A proline in a short loop, beside the exposed face of a helix, is the most distinctive residue of this site on putative glutaredoxin.1 from Deinococci. The binder is a nanobody, numbered sequentially along its chain. Every structure and binding outcome here comes from computation, not measurement.

Target (possibly one domain of the protein): MIVVYSTAWCPDCRAAKRALLELGLPFTEVDIERNSEAAELVMRLNNGKRSVPTLVYGPHAVSLSRFSVAKLKGWLEQVGLHAQSPT

Starting nanobody: EVQLVESGGGLVQAGGSLRLSCVASGISSKLLYMAWYRQPPGNERDWVATINVAATYYADSVKGRFTVSRDNAKNTLYLQMNSLEPEDTATYYCWDNLRKIWGQGTLVTVSS

Backbone model:
Amino acid sequence: MIVVYSTAWCPDCRAAKRALLELGLPFTEVDIERNSEAAELVMRLNNGKRSVPTLVYGPHAVSLSRFSVAKLKGWLEQVGLHAQSPT
Amino acid sequence: EVQLVESGGGLVQAGGSLRLSCVASGISSKLLYMAWYRQPPGNERDWVATINVAATYYADSVKGRFTVSRDNAKNTLYLQMNSLEPEDTATYYCWDNLRKIWGQGTLVTVSS
């Protein structure tokens, strides 16, 4: 299960979630403005910045601010996650 | 300076259970992104489990048998290991994924 760390008013976060849905990859979302531990994690991963969206899967994390599908797909390949058939 | 100290390892019969602990000392920050790894004798260190703020993850070989958890009040990471098999024999290490530090390890030996 991919975790998407996000905020409510975040176009890149919406784009990331839409792309994950289109690829058939399940995820859960955490709003870092409503969870102080999540905000701290995101900042620790991103040199003190509250960079969203930040995606985590197992031992792997990436910030996809200034989102593109190419960035997401590159990371998914690195972590060994593949697009699922929509059925 | 931050140190991770594992404990709870030992000799156990196949089918048995152990709970490992990893206590973080020398820090005041929470255990936000932690993992367990293991190194079987003569082999490389393999990933076992990871816990972050929102999720836990397991290697396929341990899914359904191992559970990672933490207690923020005690700065302690746990690994509950059930239904142990001889193939689980290894030195188990705690890893802090944010600080990039390893613990010293605790040996688990599972006899048939």

Each trial makes swaps in the binder and is compared with the reference, the best design so far.

## Trial 1

Problem: What do L32->F in CDR1 + R99->S in CDR3 do?

Solution: The pair is predicted to be strongly deleterious, leaving no reliable pose. In the reference, L32 rests on the target's helix at E37, E40 and L41, where a ring may be too bulky. Serine removes a positive charge near target R44, but the two effects cannot be separated.

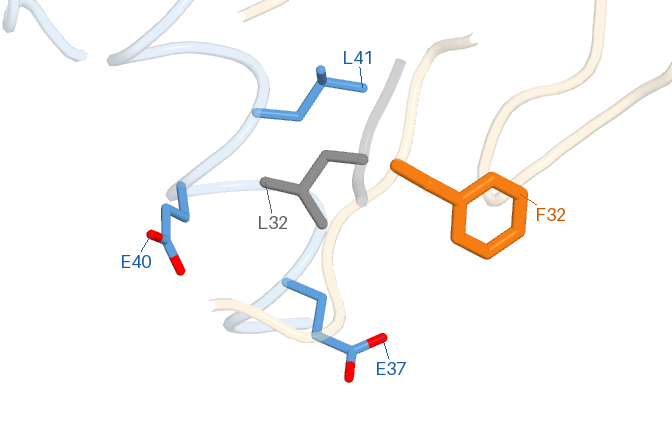
L32->F beside target E37, E40 and L41, with the old side chain gray, the new orange and the target's residues blue. Only one of the repeated predictions is pictured each time, with dashes for its possible hydrogen bonds; the description keeps to bonds found in a majority of the models.

## Trial 2

Problem: How does S29->R + L32->N + Y33->Q + A55->L fare?

Solution: Predicted binding is greatly reduced, and the binder's placement becomes uncertain. Y33 in CDR1 normally lies against target L41, L45, V56 and P59 and hydrogen-bonds to the backbone of G58, P59 and H60. Polar residues at 32 and 33 probably suit this greasy surface poorly.

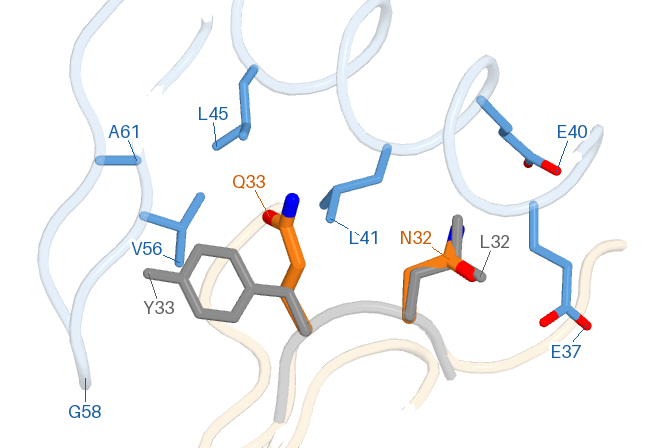
Y33->Q + L32->N, laid onto the earlier pose, near target L41, L45 and V56.

## Trial 3

Problem: What follows from N97->V + L98->V in CDR3?

Solution: Predicted binding is essentially unchanged. Position 97 grazes target P59 either way. The shorter V98 keeps target R44 but loses L41 and L45, so leucine's full reach seems dispensable here.

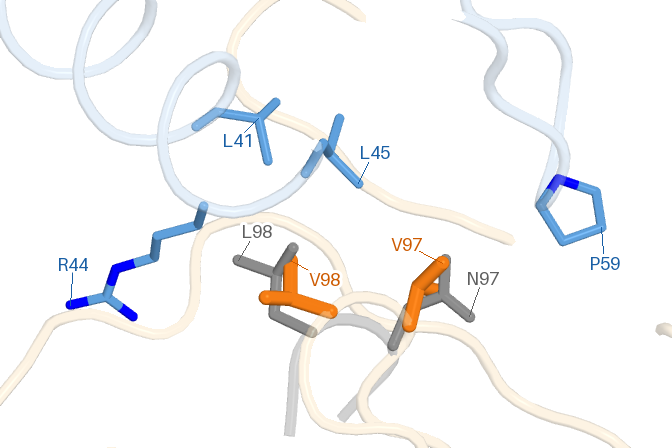
N97->V + L98->V with target L41, R44, L45 and P59.

## Trial 4

Problem: What happens with Y57->E in CDR2?

Solution: The swap is computed to be highly favorable and becomes the reference. Glutamate keeps tyrosine's hydrogen bond to the target's M1 backbone and its packing against target Y57 and G58. It loses a backbone bond to V56 but adds packing on M1. Its negative charge may suit the target's amino terminus, though the contacts alone hardly explain so large a gain.

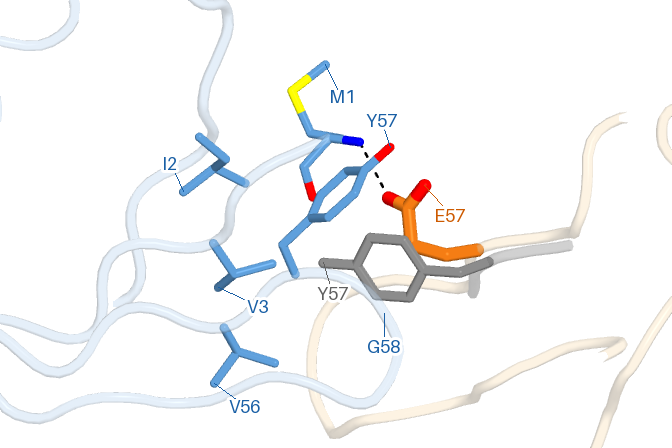
Y57->E near target M1, V56, Y57 and G58.

## Trial 5

Problem: How does the design respond to N97->V + K100->R in CDR3?

Solution: The pair is predicted to be neutral. In the reference, N97 now hydrogen-bonds to the target's P59 backbone. Valine cannot, though binder Y37 gains contact with that proline. Neither residue at 100 engages the target consistently.

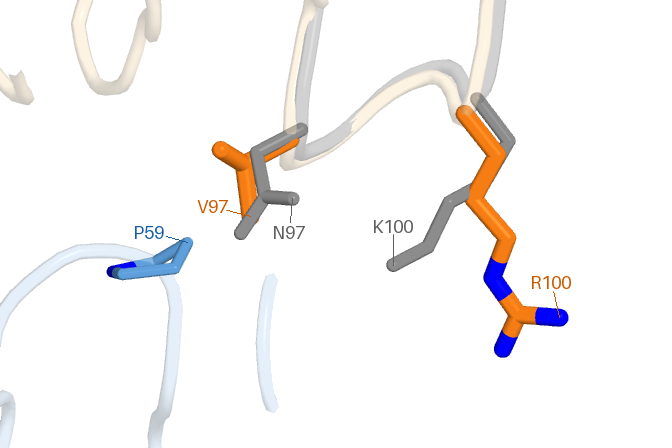
N97->V + K100->R with target P59.

## Trial 6

Problem: What about S28->N + Y33->L + L98->V + K100->R?

Solution: Predicted binding is sharply reduced. L33 still meets target L41, L45 and V56 but loses P59 and all of tyrosine's backbone bonds. V98 again retains only target R44, while positions 28 and 100 contribute little. Since the swaps at 98 and 100 appeared in neutral trials, suspicion falls on position 33.

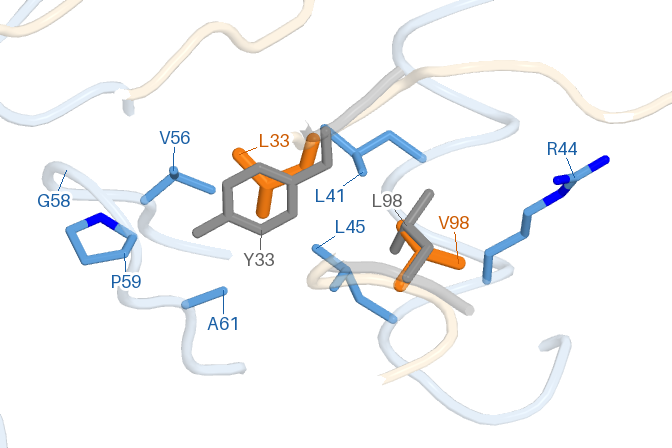
Y33->L + L98->V near target L41, R44, L45 and P59.

## Trial 7

Problem: What comes of S29->V + T50->R + A55->G + N97->T?

Solution: The set is computed to be very unfavorable, with no dependable pose. Valine cannot keep S29's hydrogen bond to target R44, and arginine may crowd target G58, where the small T50 of CDR2 sits. No single swap can be blamed.

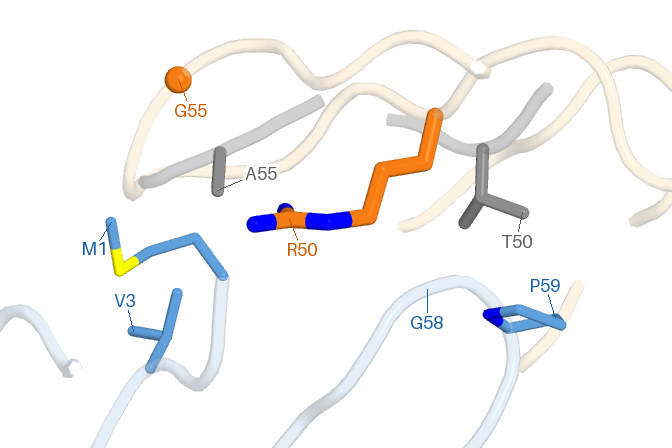
T50->R + A55->G near target M1, V3, G58 and P59.

## Trial 8

Problem: What does Y33->L do alone?

Solution: It is predicted to be severely deleterious, and no convincing pose remains. Leucine is hydrophobic too, so greasiness seems insufficient: the ring probably spans the gap from the target's helix to its P59 loop better.

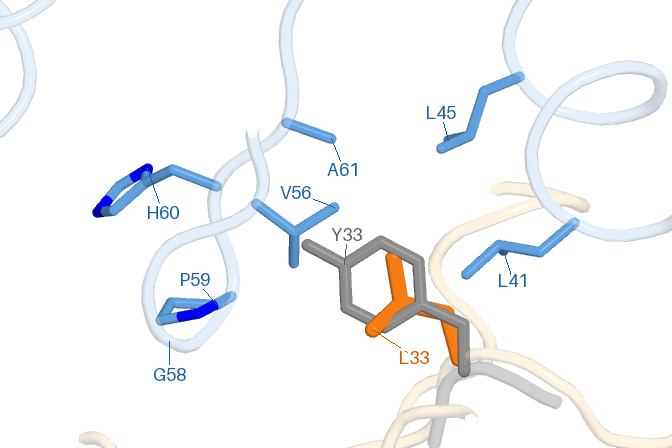
Y33->L among target L41, L45, V56 and P59.

## Trial 9

Problem: How does CDR3 take L98->D + R99->Y?

Solution: Predicted binding is heavily reduced, without a trustworthy pose. Aspartate might seem a partner for target R44, but L98 also covers L41 and L45, where burying a charge is probably costly. Tyrosine's share in the loss is unknown.

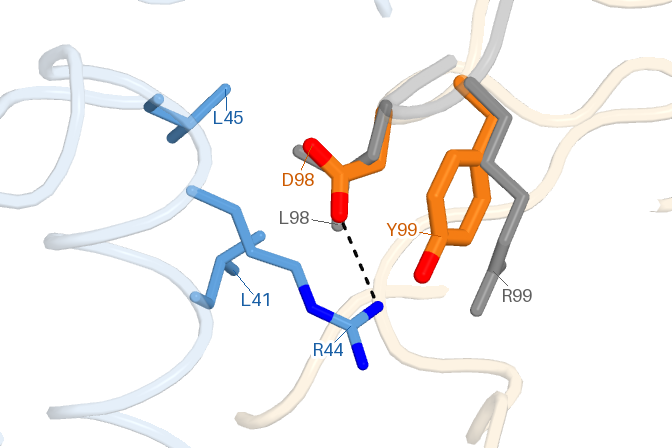
L98->D + R99->Y beside target L41, R44 and L45.

## Trial 10

Problem: What is the effect of Y33->S + A55->K?

Solution: This pair is computed to be strongly unfavorable, and the pose is unresolved. Serine keeps a hydroxyl but probably leaves the ring's hydrophobic seat empty. Lysine also brings a charge near target V3, which A55 only brushes.

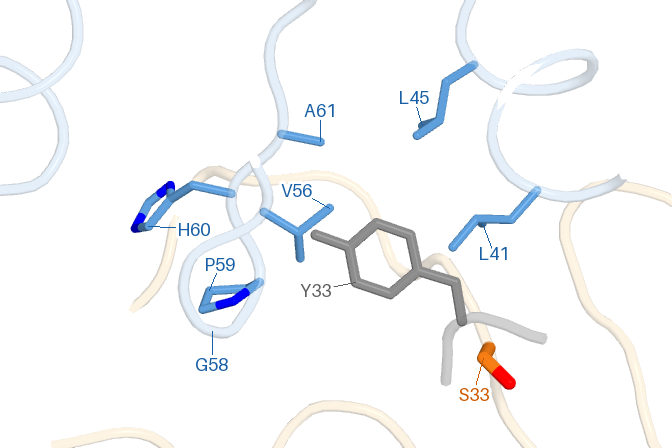
Y33->S among target L41, L45, V56 and P59.

## Trial 11

Problem: What results from N52->A in CDR2 + L98->R?

Solution: Predicted binding is reduced by a wide margin. Position 52 still hydrogen-bonds to target Y5, now through its backbone. R98 loses target L41 and L45 and lies against R44, where like charges plausibly repel. Binder K30 also moves its salt bridge from target E37 to E40.

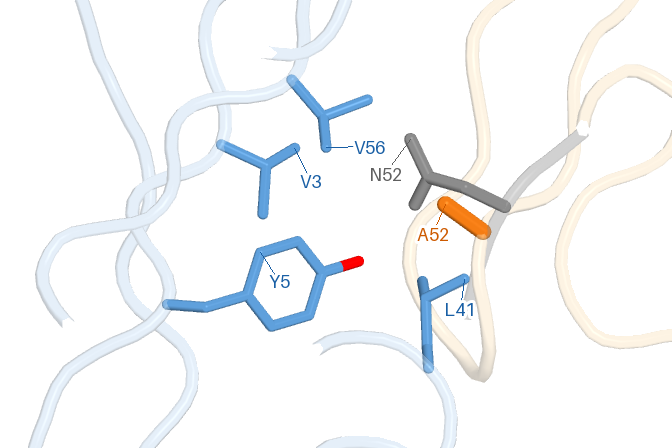
N52->A near target V3, Y5, L41 and V56.

## Trial 12

Problem: Where do A55->L in CDR2 + N97->V lead?

Solution: The pair is predicted to be beneficial and is carried into the new reference. L55 reaches target M1 and V3, covering nonpolar surface that alanine hardly meets. The gain comes despite lost hydrogen bonds from binder positions 33 and 97 to target P59 and from 52 to Y5. N97->V featured in two neutral trials, so leucine is the likelier cause, though it is not tested alone.

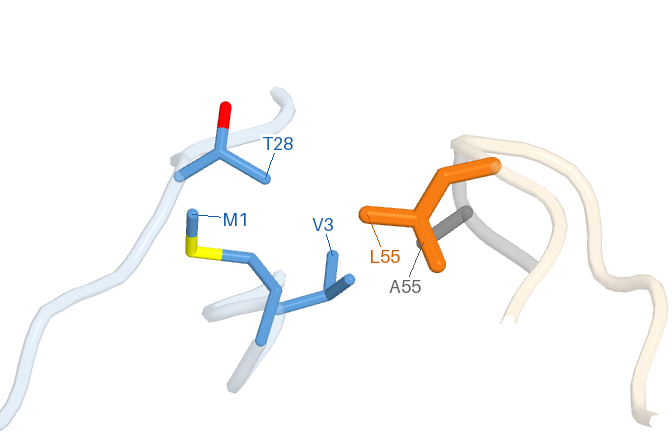
A55->L with target M1, V3 and T28.

## Trial 13

Problem: What do S29->N + Y33->F do in CDR1?

Solution: Predicted binding is about unchanged, so the reference stands. F33 keeps the packing on target L41, L45, V56 and P59 without the backbone bonds, and N29 gives up the bond to R44. Set beside the other swaps at 33, this suggests that the ring matters more than the hydroxyl.

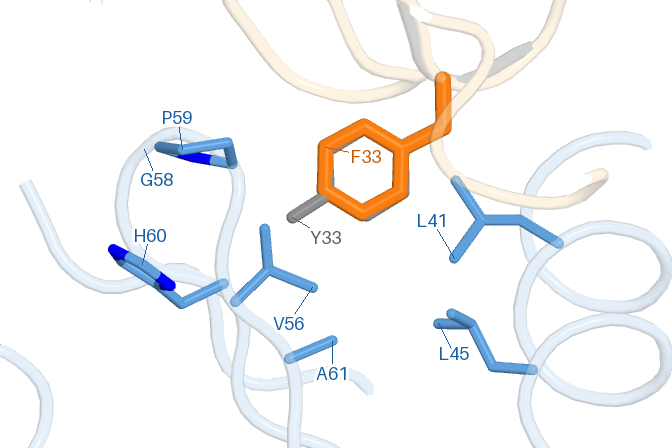
Y33->F among target L41, L45, V56 and P59.

## Trial 14

Problem: How does L32->A + Y33->F + A54->P + L98->I compare?

Solution: The combination is computed to be unfavorable. A32 retains target L41 but loses E37 and E40. P54 meets target V30 instead of V3, and I98 trades L45 for L41. F33 keeps its packing and adds A61, so thinner coverage of the helix is a plausible, unproven cause.

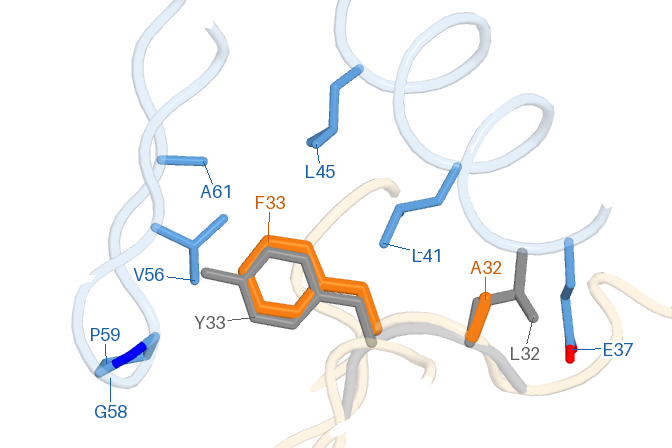
Y33->F + L32->A near target E37, L41, L45 and P59.

## Trial 15

Problem: What happens with S29->R + Y33->V + A35->S + V53->H?

Solution: The set is predicted to be highly deleterious, yielding no credible pose. Losing the ring at 33 could suffice. Histidine may also fit poorly where V53 of CDR2 nestles against target E37, A38 and L41.

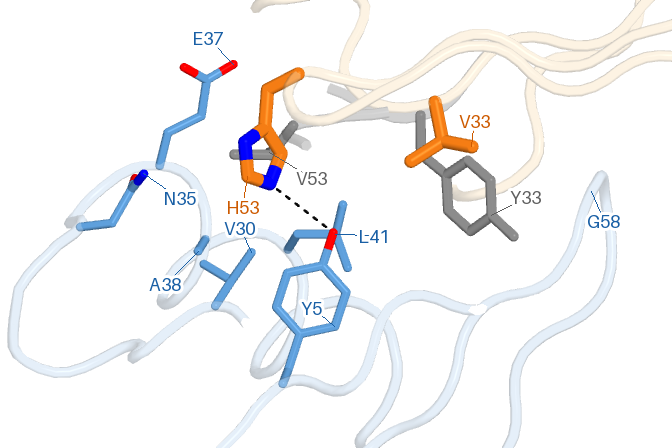
V53->H + Y33->V near target E37, A38, L41 and G58.

## Trial 16

Problem: What follows from A35->L + V53->P + V97->R + R99->F?

Solution: Predicted binding is improved, and all four swaps join the reference. L35 in CDR1 reaches target P59, which alanine does not, and R97 restores a hydrogen bond to that proline's backbone. P53 keeps valine's contacts with target E37, A38 and L41, while F99 removes a positive charge near R44. Any of these could contribute.

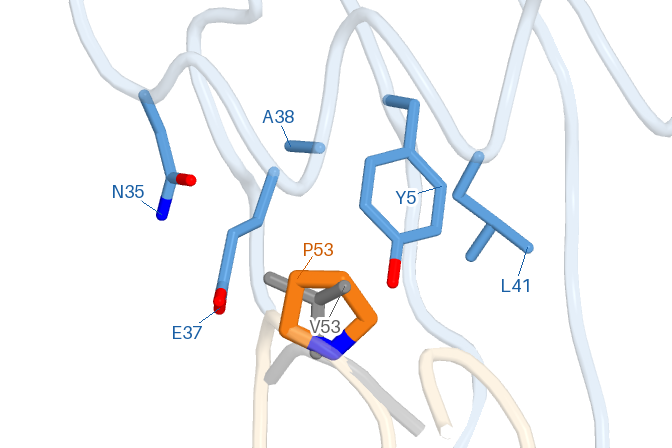
V53->P beside target E37, A38 and L41.

## Trial 17

Problem: What comes of S28->H + T50->E + E57->P + L98->P?

Solution: Predicted binding is drastically reduced, and no pose is well supported. Proline cannot reproduce E57's hydrogen bond to target M1, and at 98 it may distort CDR3 and uncover target L41, R44 and L45. Positions 28 and 50 have only faint contacts, and the blame cannot be divided.

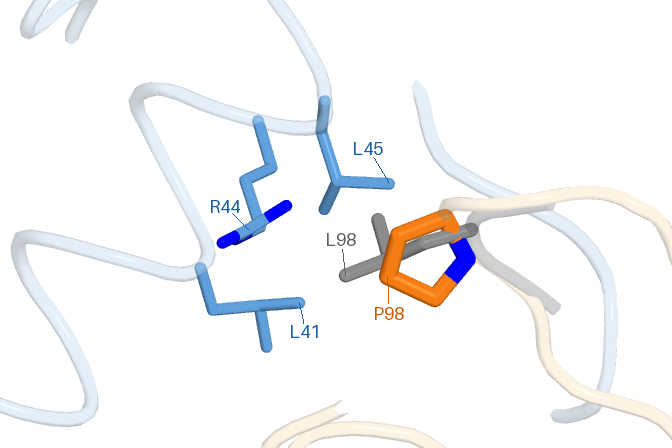
L98->P with target L41, R44 and L45.

## What the target wants

The best design comes from trial 16, with a confidently modelled interface and predicted binding greatly improved over the start. It carries A35->L + V53->P + A55->L + Y57->E + N97->R + R99->F.

Final nanobody: EVQLVESGGGLVQAGGSLRLSCVASGISSKLLYMLWYRQPPGNERDWVATINPALTEYADSVKGRFTVSRDNAKNTLYLQMNSLEPEDTATYYCWDRLFKIWGQGTLVTVSS

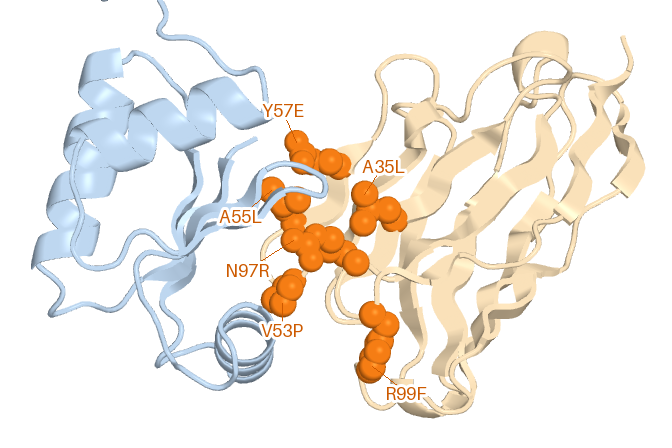
The final complex, with the target pale blue, the binder pale orange and the side chains that differ from the start as orange spheres.

The predictions favor an aromatic ring, tyrosine or phenylalanine, at binder position 33, spanning target L41, L45, V56 and P59. Around it, they favor nonpolar cover for the helix: leucine at 32, valine or proline at 53, and leucine at 98, where valine is also tolerated.

At the target's amino terminus, glutamate at binder 57 gives the one gain traced to a single swap. Leucine at 55 against target M1 and V3, and leucine at 35 with arginine at 97 against P59, belong to favorable combinations. At the rim, binder K30 and R70 pair with target E40 and E37, though neither is varied.

The predictions argue most clearly against removing the ring at 33. With less certainty, because the swaps come in groups, they also disfavor a charge or proline at 98, a large charged residue at 50, and replacing leucine at 32.